Side-chain recognition between a minibinder and an Anoxybacillus regulator

The target is a two-component transcriptional regulator of the AraC family from an unclassified Anoxybacillus, and the sequence used may represent a single domain. Its site consists mainly of a helical face and a C-terminal loop.

Target sequence: MKLLIAERDHHERIALEWLISAYSLPISSVLTASTLSKTMELLEKEAPDILYIELDMVPSENWGRMTRYVKSFCRRIITVTAEATFVRAKQALEWQSVDLLIKPIEPVKN

Starting binder, 75 residues: DREDEYIKRLVEAVAPVFEEAGRERGYTLAETLRIHFAFVIAQLRQVPNIEELSEEEFDAWLEERRELAREFARR

Backbone model:
């Protein structure tokens, strides 16, 4: 399976790659993107099987275009956000995301 | 490069904790992954310049993380 990781934080991208390795997940190719434009480029060019994307990197003015790209070029979507809001939940549902992950905000507890 | 190695060691050091907790509680693989990843992200946010730790500082920090992971998994 081909995975695209659309995440701005370098440490979080590295952690996800090692987590894939630690659990021996069936991912044969990992692509990374730290900007919206690179994410869209790789979606179109590579048509990854799974997209992992932080919703916080998608500006509202790009939402409609991004929605079309996601629905056209990948099969499964995992969304992640630092904002546990109703808007983010609705956005994840709109994309038929298989999961919406909430980034930790309180590091002492997590 | 040090950054990459330190993050690898964090992920691997706490993986047994979350795998064991998942078995005890009947978590699916997906649930275990979610908890493990959430914990790792939380730790990395506390130390944004993790690569600046010496090997000794990192080893001590990592041992503390194993214990915190056990507490995190209990909730």
């Amino acid at each position: 399976m081909k995975l695209l990781i659309a995440e701005r934080d370098h440490h979080e991208r590295i952690a996800l790659e090692w987590l894939i390795s630690a659990y021996s997940l069936p991912i044969s190719s990992v692509l990374t993107a730290s900007t919206l434009s690179k994410t869209m480029e790789l979606l179109e060019k590579e048509a990854p099987d799974i997209l992992y994307i932080e919703l916080d990197m998608v500006p509202s003015e790009n939402w409609g275009r991004m929605t079309r790209y996601v629905k056209s070029f990948c099969r499964r979507i995992i969304t992640v956000t630092a904002e546990a809001t109703f808007v983010r939940a609705k956005q994840a549902l709109e994309w038929q995301s298989v999961d919406l992950l909430i980034k930790p905000i309180e590091p002492v507890k997590n | 490069d040090r950054e990459d190695e330190y993050i690898k060691r964090l992920v691997e050091a706490v993986a047994p904790v979350f795998e064991e907790a998942g078995r005890e509680r009947g978590y699916t693989l997906a649930e275990t992954l979610r908890i493990h990843f959430a914990f790792v992200i939380a730790q990395l946010r506390q130390v944004p310049n993790i690569e600046e730790l010496s090997e000794e500082e990192f080893d001590a920090w990592l041992e503390e993380r194993r214990e915190l992971a056990r507490e995190f998994a209990r909730r």

The binder's first helix lies along target His11, Ile14 and Trp18. Its second covers target Leu19 and Tyr23 and reaches the loop running from Pro104 to Asn110. All structures and effects on binding described here are computed rather than measured.

The first variant changes binder aspartate 4 to arginine and glutamate 19 to glutamine. Asp4 touches target Ile14 and hydrogen-bonds to Trp18, while Glu19 rests against target Tyr23. The variant is predicted to bind better and becomes the running best. Arg4 forms a salt bridge with target Glu17 and bonds to Trp18 through its own backbone, and Gln19 stays against Tyr23. Placing a positive charge beside Glu17 plausibly helps, although neither mutation is tested alone.

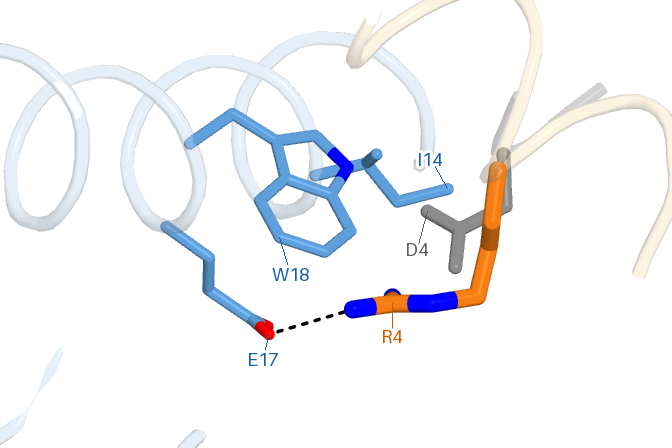
Aspartate 4 to arginine, with the old side chain in gray, the new one in orange, and target Ile14, Glu17 and Trp18 in blue. These views use one predicted model apiece and draw its polar contacts as dashes; the text counts only contacts that most of the models share.

Binder glutamate 31, which has no steady target contact, is changed to phenylalanine. The mutation is predicted to be damaging and is dropped. The ring lies against target Pro107, Val108 and Lys109, but binder Arg25 now sits near the similarly charged Lys109, and binder Leu33 loses target Leu19. These costs may outweigh the added packing.

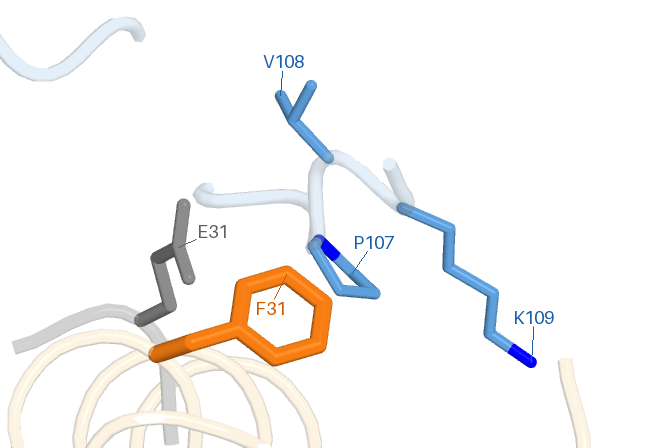
Glutamate 31 to phenylalanine, beside target Pro107, Val108 and Lys109.

Another variant changes binder glutamate 5, also without a steady partner on the target, to arginine. By the model it is less likely to bind, so Glu5 stays. Arg5 makes no lasting contact either, and the interface contacts do not explain the loss.

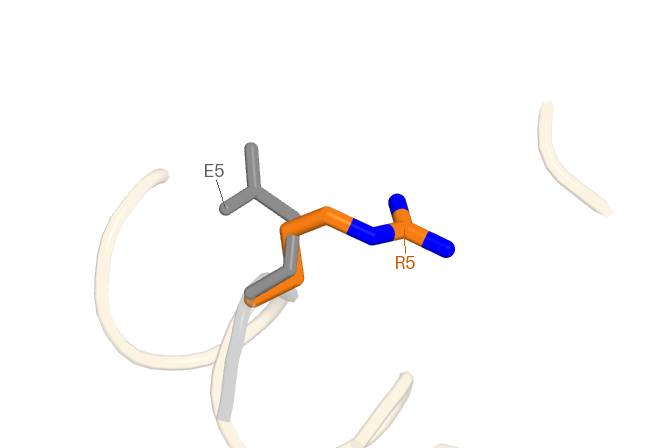
Glutamate 5 to arginine, with no target residue near enough to be drawn.

Binder alanine 38, which makes no consistent target contact at this stage, is changed to serine. The mutation is predicted to be tolerated, with no clear gain, and is not kept. Ser38 only grazes target Pro104, and its hydroxyl appears to find no useful partner.

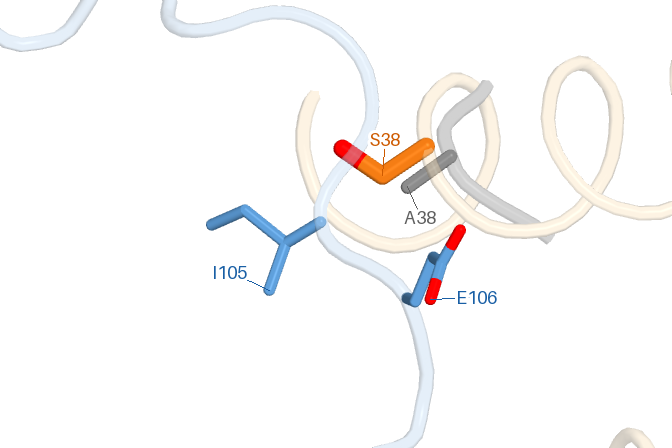
Alanine 38 to serine, near target Ile105 and Glu106.

The next variant changes binder phenylalanine 37 to leucine and isoleucine 41 to leucine. Phe37 sits among target Ala15, Leu16 and Leu19, and Ile41 touches target Glu12. Predicted binding is about the same, and the running best stands. Both leucines reach target Ile105, but position 37 loses target Ala15 and binder Leu33 loses target Leu19. Gains and losses in nonpolar packing may cancel.

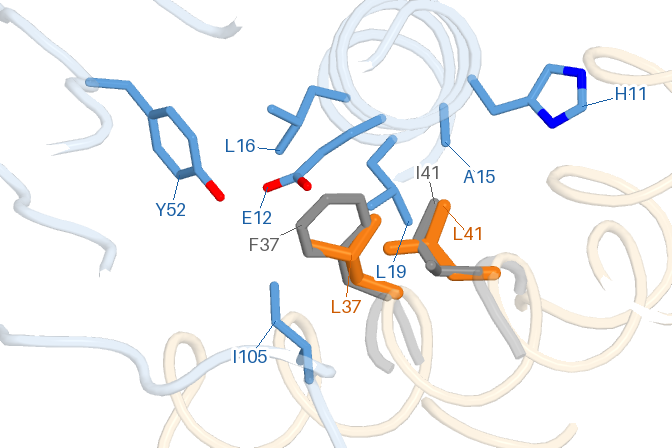
Phenylalanine 37 and isoleucine 41 to leucine, among target Glu12, Ala15, Leu16, Leu19 and Ile105.

Binder histidine 36 is changed to arginine, together with leucine 44 to phenylalanine. His36 lies against target Leu19 and Tyr23 and hydrogen-bonds to the tyrosine, while Leu44 touches target His11. This variant is predicted to bind far worse and is discarded. The model cannot place it reliably on the target, so its contacts are unknown. A long, charged arginine may fit poorly where a compact ring both packs and bonds, but the bulk of Phe44 could also be responsible.

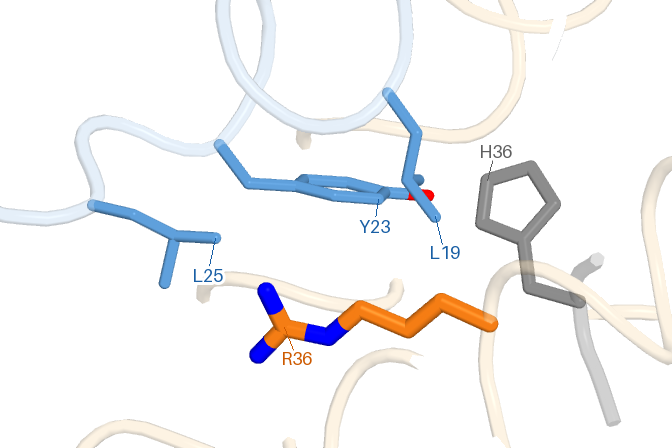
Histidine 36 to arginine, with target Leu19, Tyr23 and Leu25.

Binder isoleucine 41, in contact with target Glu12, is now changed to leucine alone. The mutation is predicted to be advantageous and joins the running best. Leu41 keeps Glu12 and adds target Ile105, while binder Arg34 leaves target Asp99 and Leu101 to hydrogen-bond with the backbone of Glu106. Leucine branches farther from the main chain than isoleucine, which may let it span the target's helix and loop. The result also suggests that leucine at 37 offset this benefit in the earlier pair.

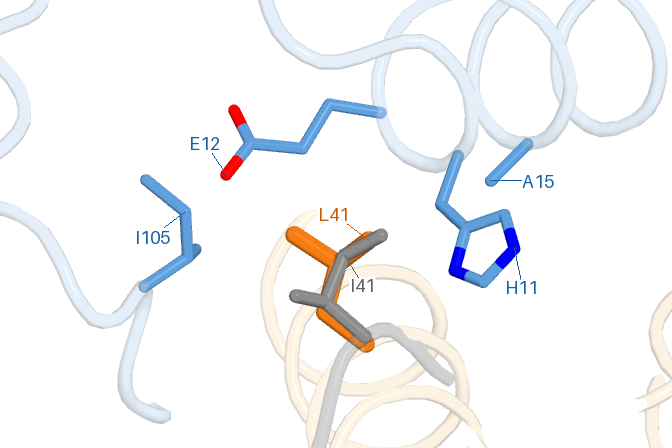
Isoleucine 41 to leucine, with target His11, Glu12, Ala15 and Ile105.

A further variant changes binder arginine 34 to tryptophan and arginine 75 to isoleucine. Arg34 bonds to the backbone of target Glu106, whereas Arg75, at the chain's end, only brushes target Asn110. By the model the variant is far less likely to bind, and both arginines stay. Trp34 settles against target Leu101 and Ile102 without the backbone bond, and Ile75 has no steady contact. Binder Ile35 and Phe37 also lose target Pro107 and Ile105, respectively. A loosened hold on the loop is a likely cause, though the two mutations are not separated.

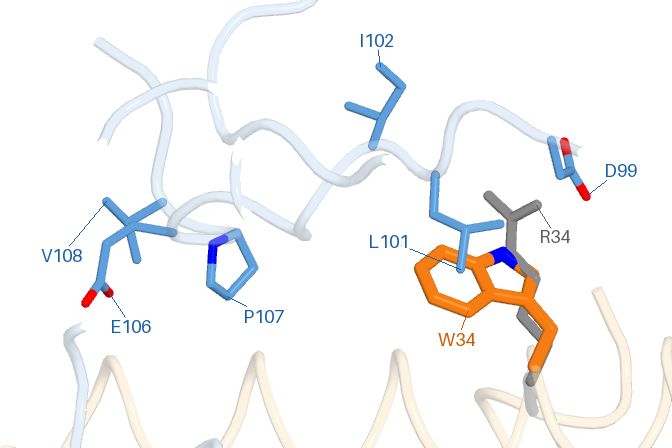
Arginine 34 to tryptophan, near target Leu101, Ile102, Glu106 and Pro107.

Binder leucine 33, which touches target Tyr23 and Leu25, is changed to isoleucine. Predicted binding is essentially unchanged, and leucine is retained. Ile33 meets the same residues, suggesting that this patch accepts either branching pattern in a nonpolar side chain of this size.

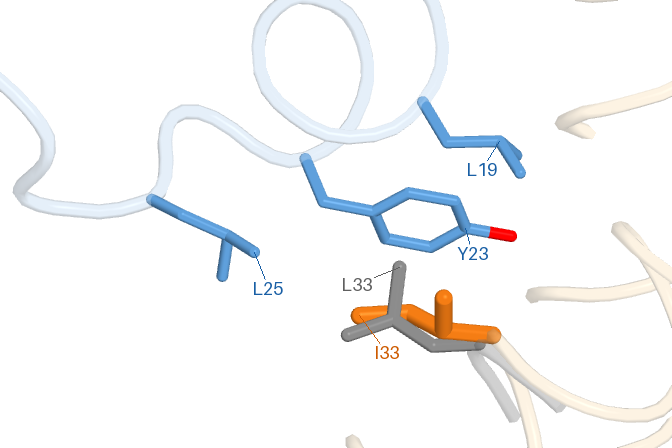
Leucine 33 to isoleucine, beside target Leu19, Tyr23 and Leu25.

Binder leucine 41, lying between target Glu12 and Ile105, is changed to phenylalanine. The mutation is predicted to be severely damaging and is rejected. The ring keeps Glu12 but trades Ile105 for target Lys103 and Pro104. Binder Arg34 returns from target Glu106 to Asp99, and binder Ile35 loses target Pro107. The larger side chain probably shifts the second helix against the loop. Since leucine outperforms both isoleucine and phenylalanine, shape seems to matter more here than hydrophobicity alone.

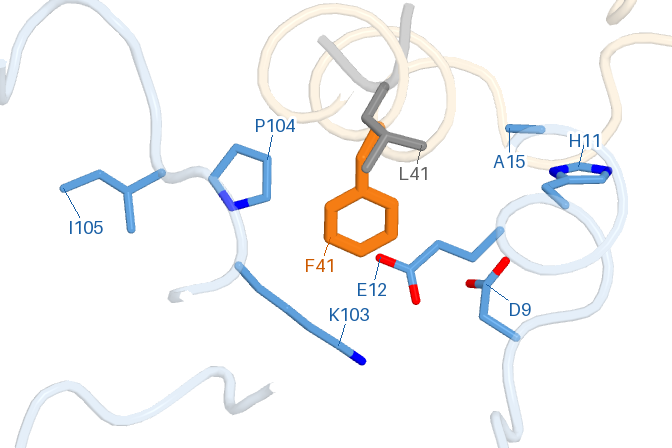
Leucine 41 to phenylalanine, among target Glu12, Lys103, Pro104 and Ile105.

The next variant changes binder leucine 33 to tyrosine and histidine 36 to leucine. Both original residues touch target Tyr23, with Leu33 also reaching Leu25, and His36 covering Leu19 and hydrogen-bonding to the tyrosine. It is predicted to bind much worse, and neither mutation is kept. No dependable bound arrangement emerges. Leucine cannot supply the histidine's hydrogen bond, and the new tyrosine may crowd the patch, so either could contribute.

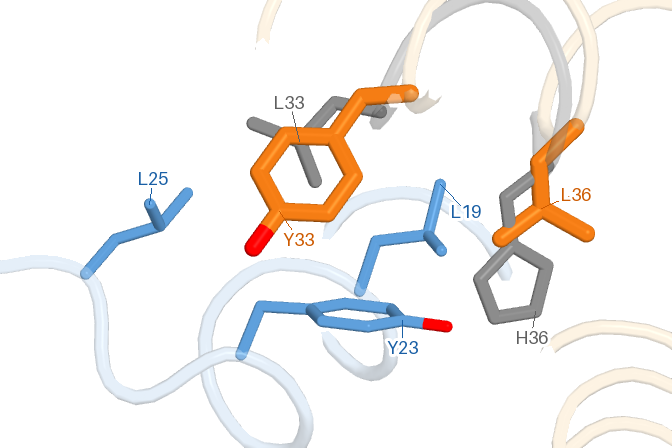
Leucine 33 to tyrosine and histidine 36 to leucine, with target Leu19, Tyr23 and Leu25.

Binder lysine 8 is changed to arginine, along with leucine 33 to arginine. Lys8 lies on target Trp18, and Leu33 on target Tyr23 and Leu25. The model finds this variant far less likely to bind, leaving the running best as it is. Its position on the target is too uncertain for contacts to be assigned. A charge in the nonpolar patch at 33 is the more drastic chemical change, but an effect of Arg8 cannot be excluded.

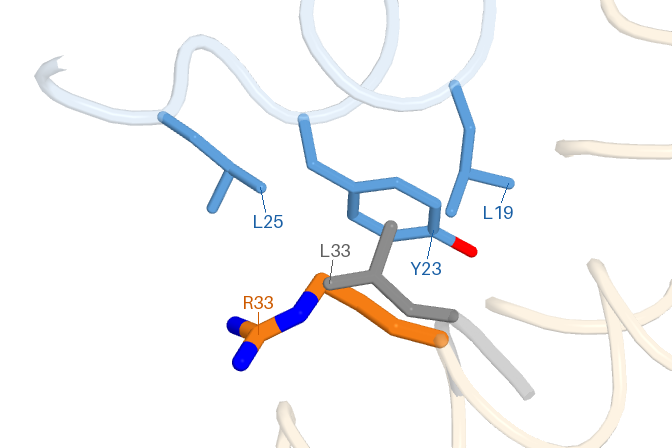
Leucine 33 to arginine, near target Leu19, Tyr23 and Leu25.

Binder isoleucine 35, which rests against target Pro107, is changed to asparagine. The variant is predicted to bind far better and becomes the running best. Asn35 preserves the proline contact and adds a hydrogen bond to the backbone of target Val108. Loops often leave main-chain polar groups unpaired, and a short amide can satisfy one where isoleucine cannot. That bond probably accounts for the gain.

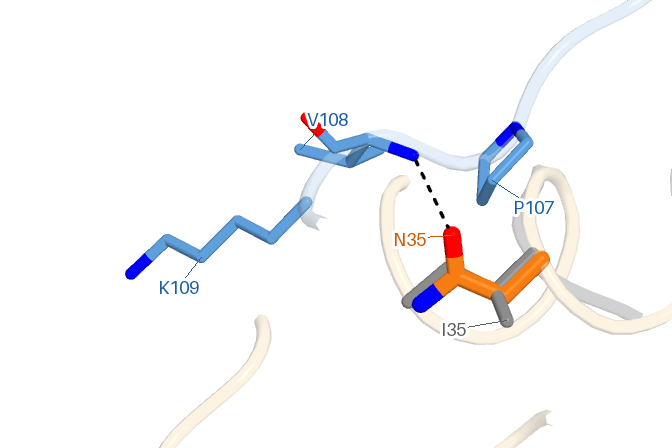
Isoleucine 35 to asparagine, beside target Pro107, Val108 and Lys109.

On this new background, binder leucine 33, still against target Tyr23 and Leu25, is again changed to isoleucine. The mutation is predicted to be tolerated without clear benefit and is not carried forward. The contacts are unchanged, so the patch seems equally permissive with Asn35 present.

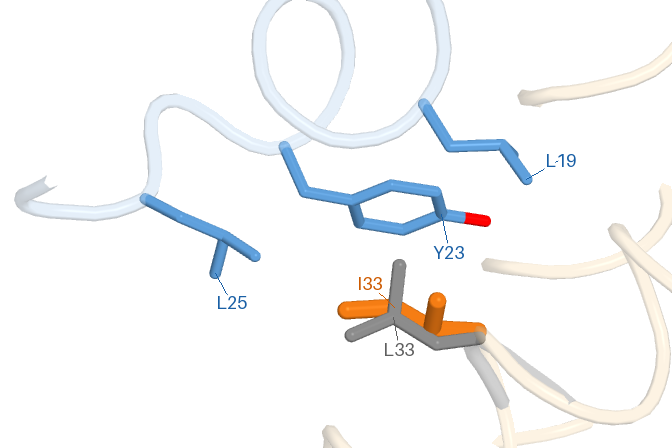
Leucine 33 to isoleucine, with target Leu19, Tyr23 and Leu25.

Binder arginine 4 is changed to valine. The arginine touches target Ile14, pairs with Glu17 and bonds through its backbone to Trp18. The variant is predicted to bind worse, so Arg4 remains. Val4 contacts Ile14 and Trp18 but lacks the salt bridge and the hydrogen bond. Nonpolar contact apparently does not replace them, which is consistent with a role for Arg4 in the first variant's gain.

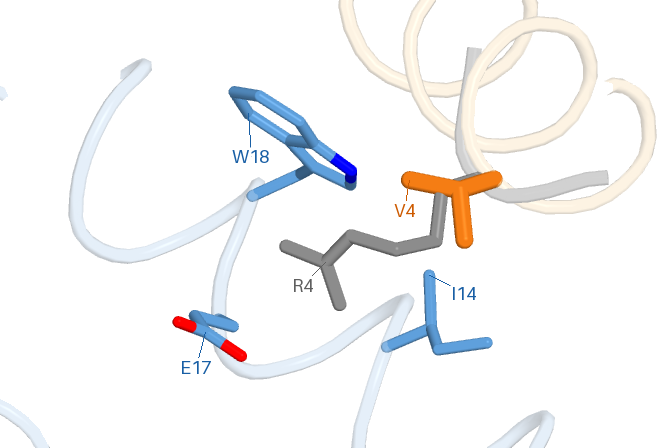
Arginine 4 to valine, near target Ile14, Glu17 and Trp18.

Binder glutamate 3 is changed to asparagine, together with lysine 8 to glutamate. Glu3 hydrogen-bonds to target His10 and His11, and Lys8 lies along target Trp18. The pair is predicted to be strongly damaging and is dropped. Asn3 keeps the bond to His11 but merely touches His10, while Glu8 still meets Trp18. The lost hydrogen bond may matter, as may a negative charge beside the electron-rich indole ring, and their shares cannot be told apart.

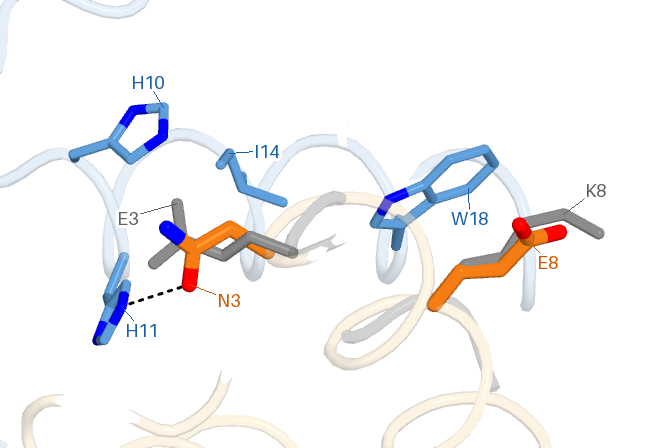
Glutamate 3 to asparagine and lysine 8 to glutamate, with target His10, His11, Ile14 and Trp18.

The best design overall carries aspartate 4 to arginine, glutamate 19 to glutamine, isoleucine 35 to asparagine and isoleucine 41 to leucine. It is predicted to bind far better than the starting binder, and its interface is modelled with confidence.

Final binder: DREREYIKRLVEAVAPVFQEAGRERGYTLAETLRNHFAFVLAQLRQVPNIEELSEEEFDAWLEERRELAREFARR

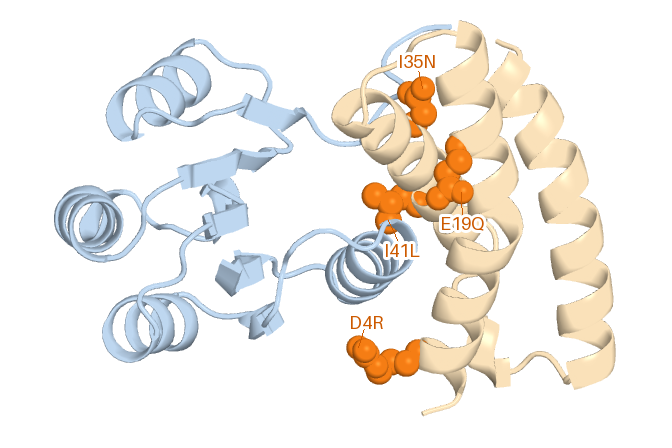
The whole final complex, with the target in pale blue, the binder in pale orange and the side chains that differ from the start as orange spheres.

Against this target, the predictions favor a closely fitted nonpolar center with polar contacts on either side. In the center, they favor binder Phe37 over target Ala15, Leu16 and Leu19, and leucine at 41 between target Glu12 and Ile105. Beside target Tyr23, they accept leucine or isoleucine at binder position 33 and support keeping His36, although that histidine is only ever changed alongside another residue.

At the target's loop, they favor side chains that hydrogen-bond to the backbone, above all binder Asn35 to target Val108, and probably binder Arg34 to target Glu106. Along the target's helix, they favor binder Arg4 opposite Glu17 and, less certainly, binder Glu3 at the histidines and Lys8 over the tryptophan.

The predictions disfavor phenylalanine at binder positions 31 and 41, valine at 4 and, for no evident reason, arginine at 5. On the evidence of paired mutations, they also weigh against added bulk or charge around target Tyr23 and against tryptophan at binder position 34.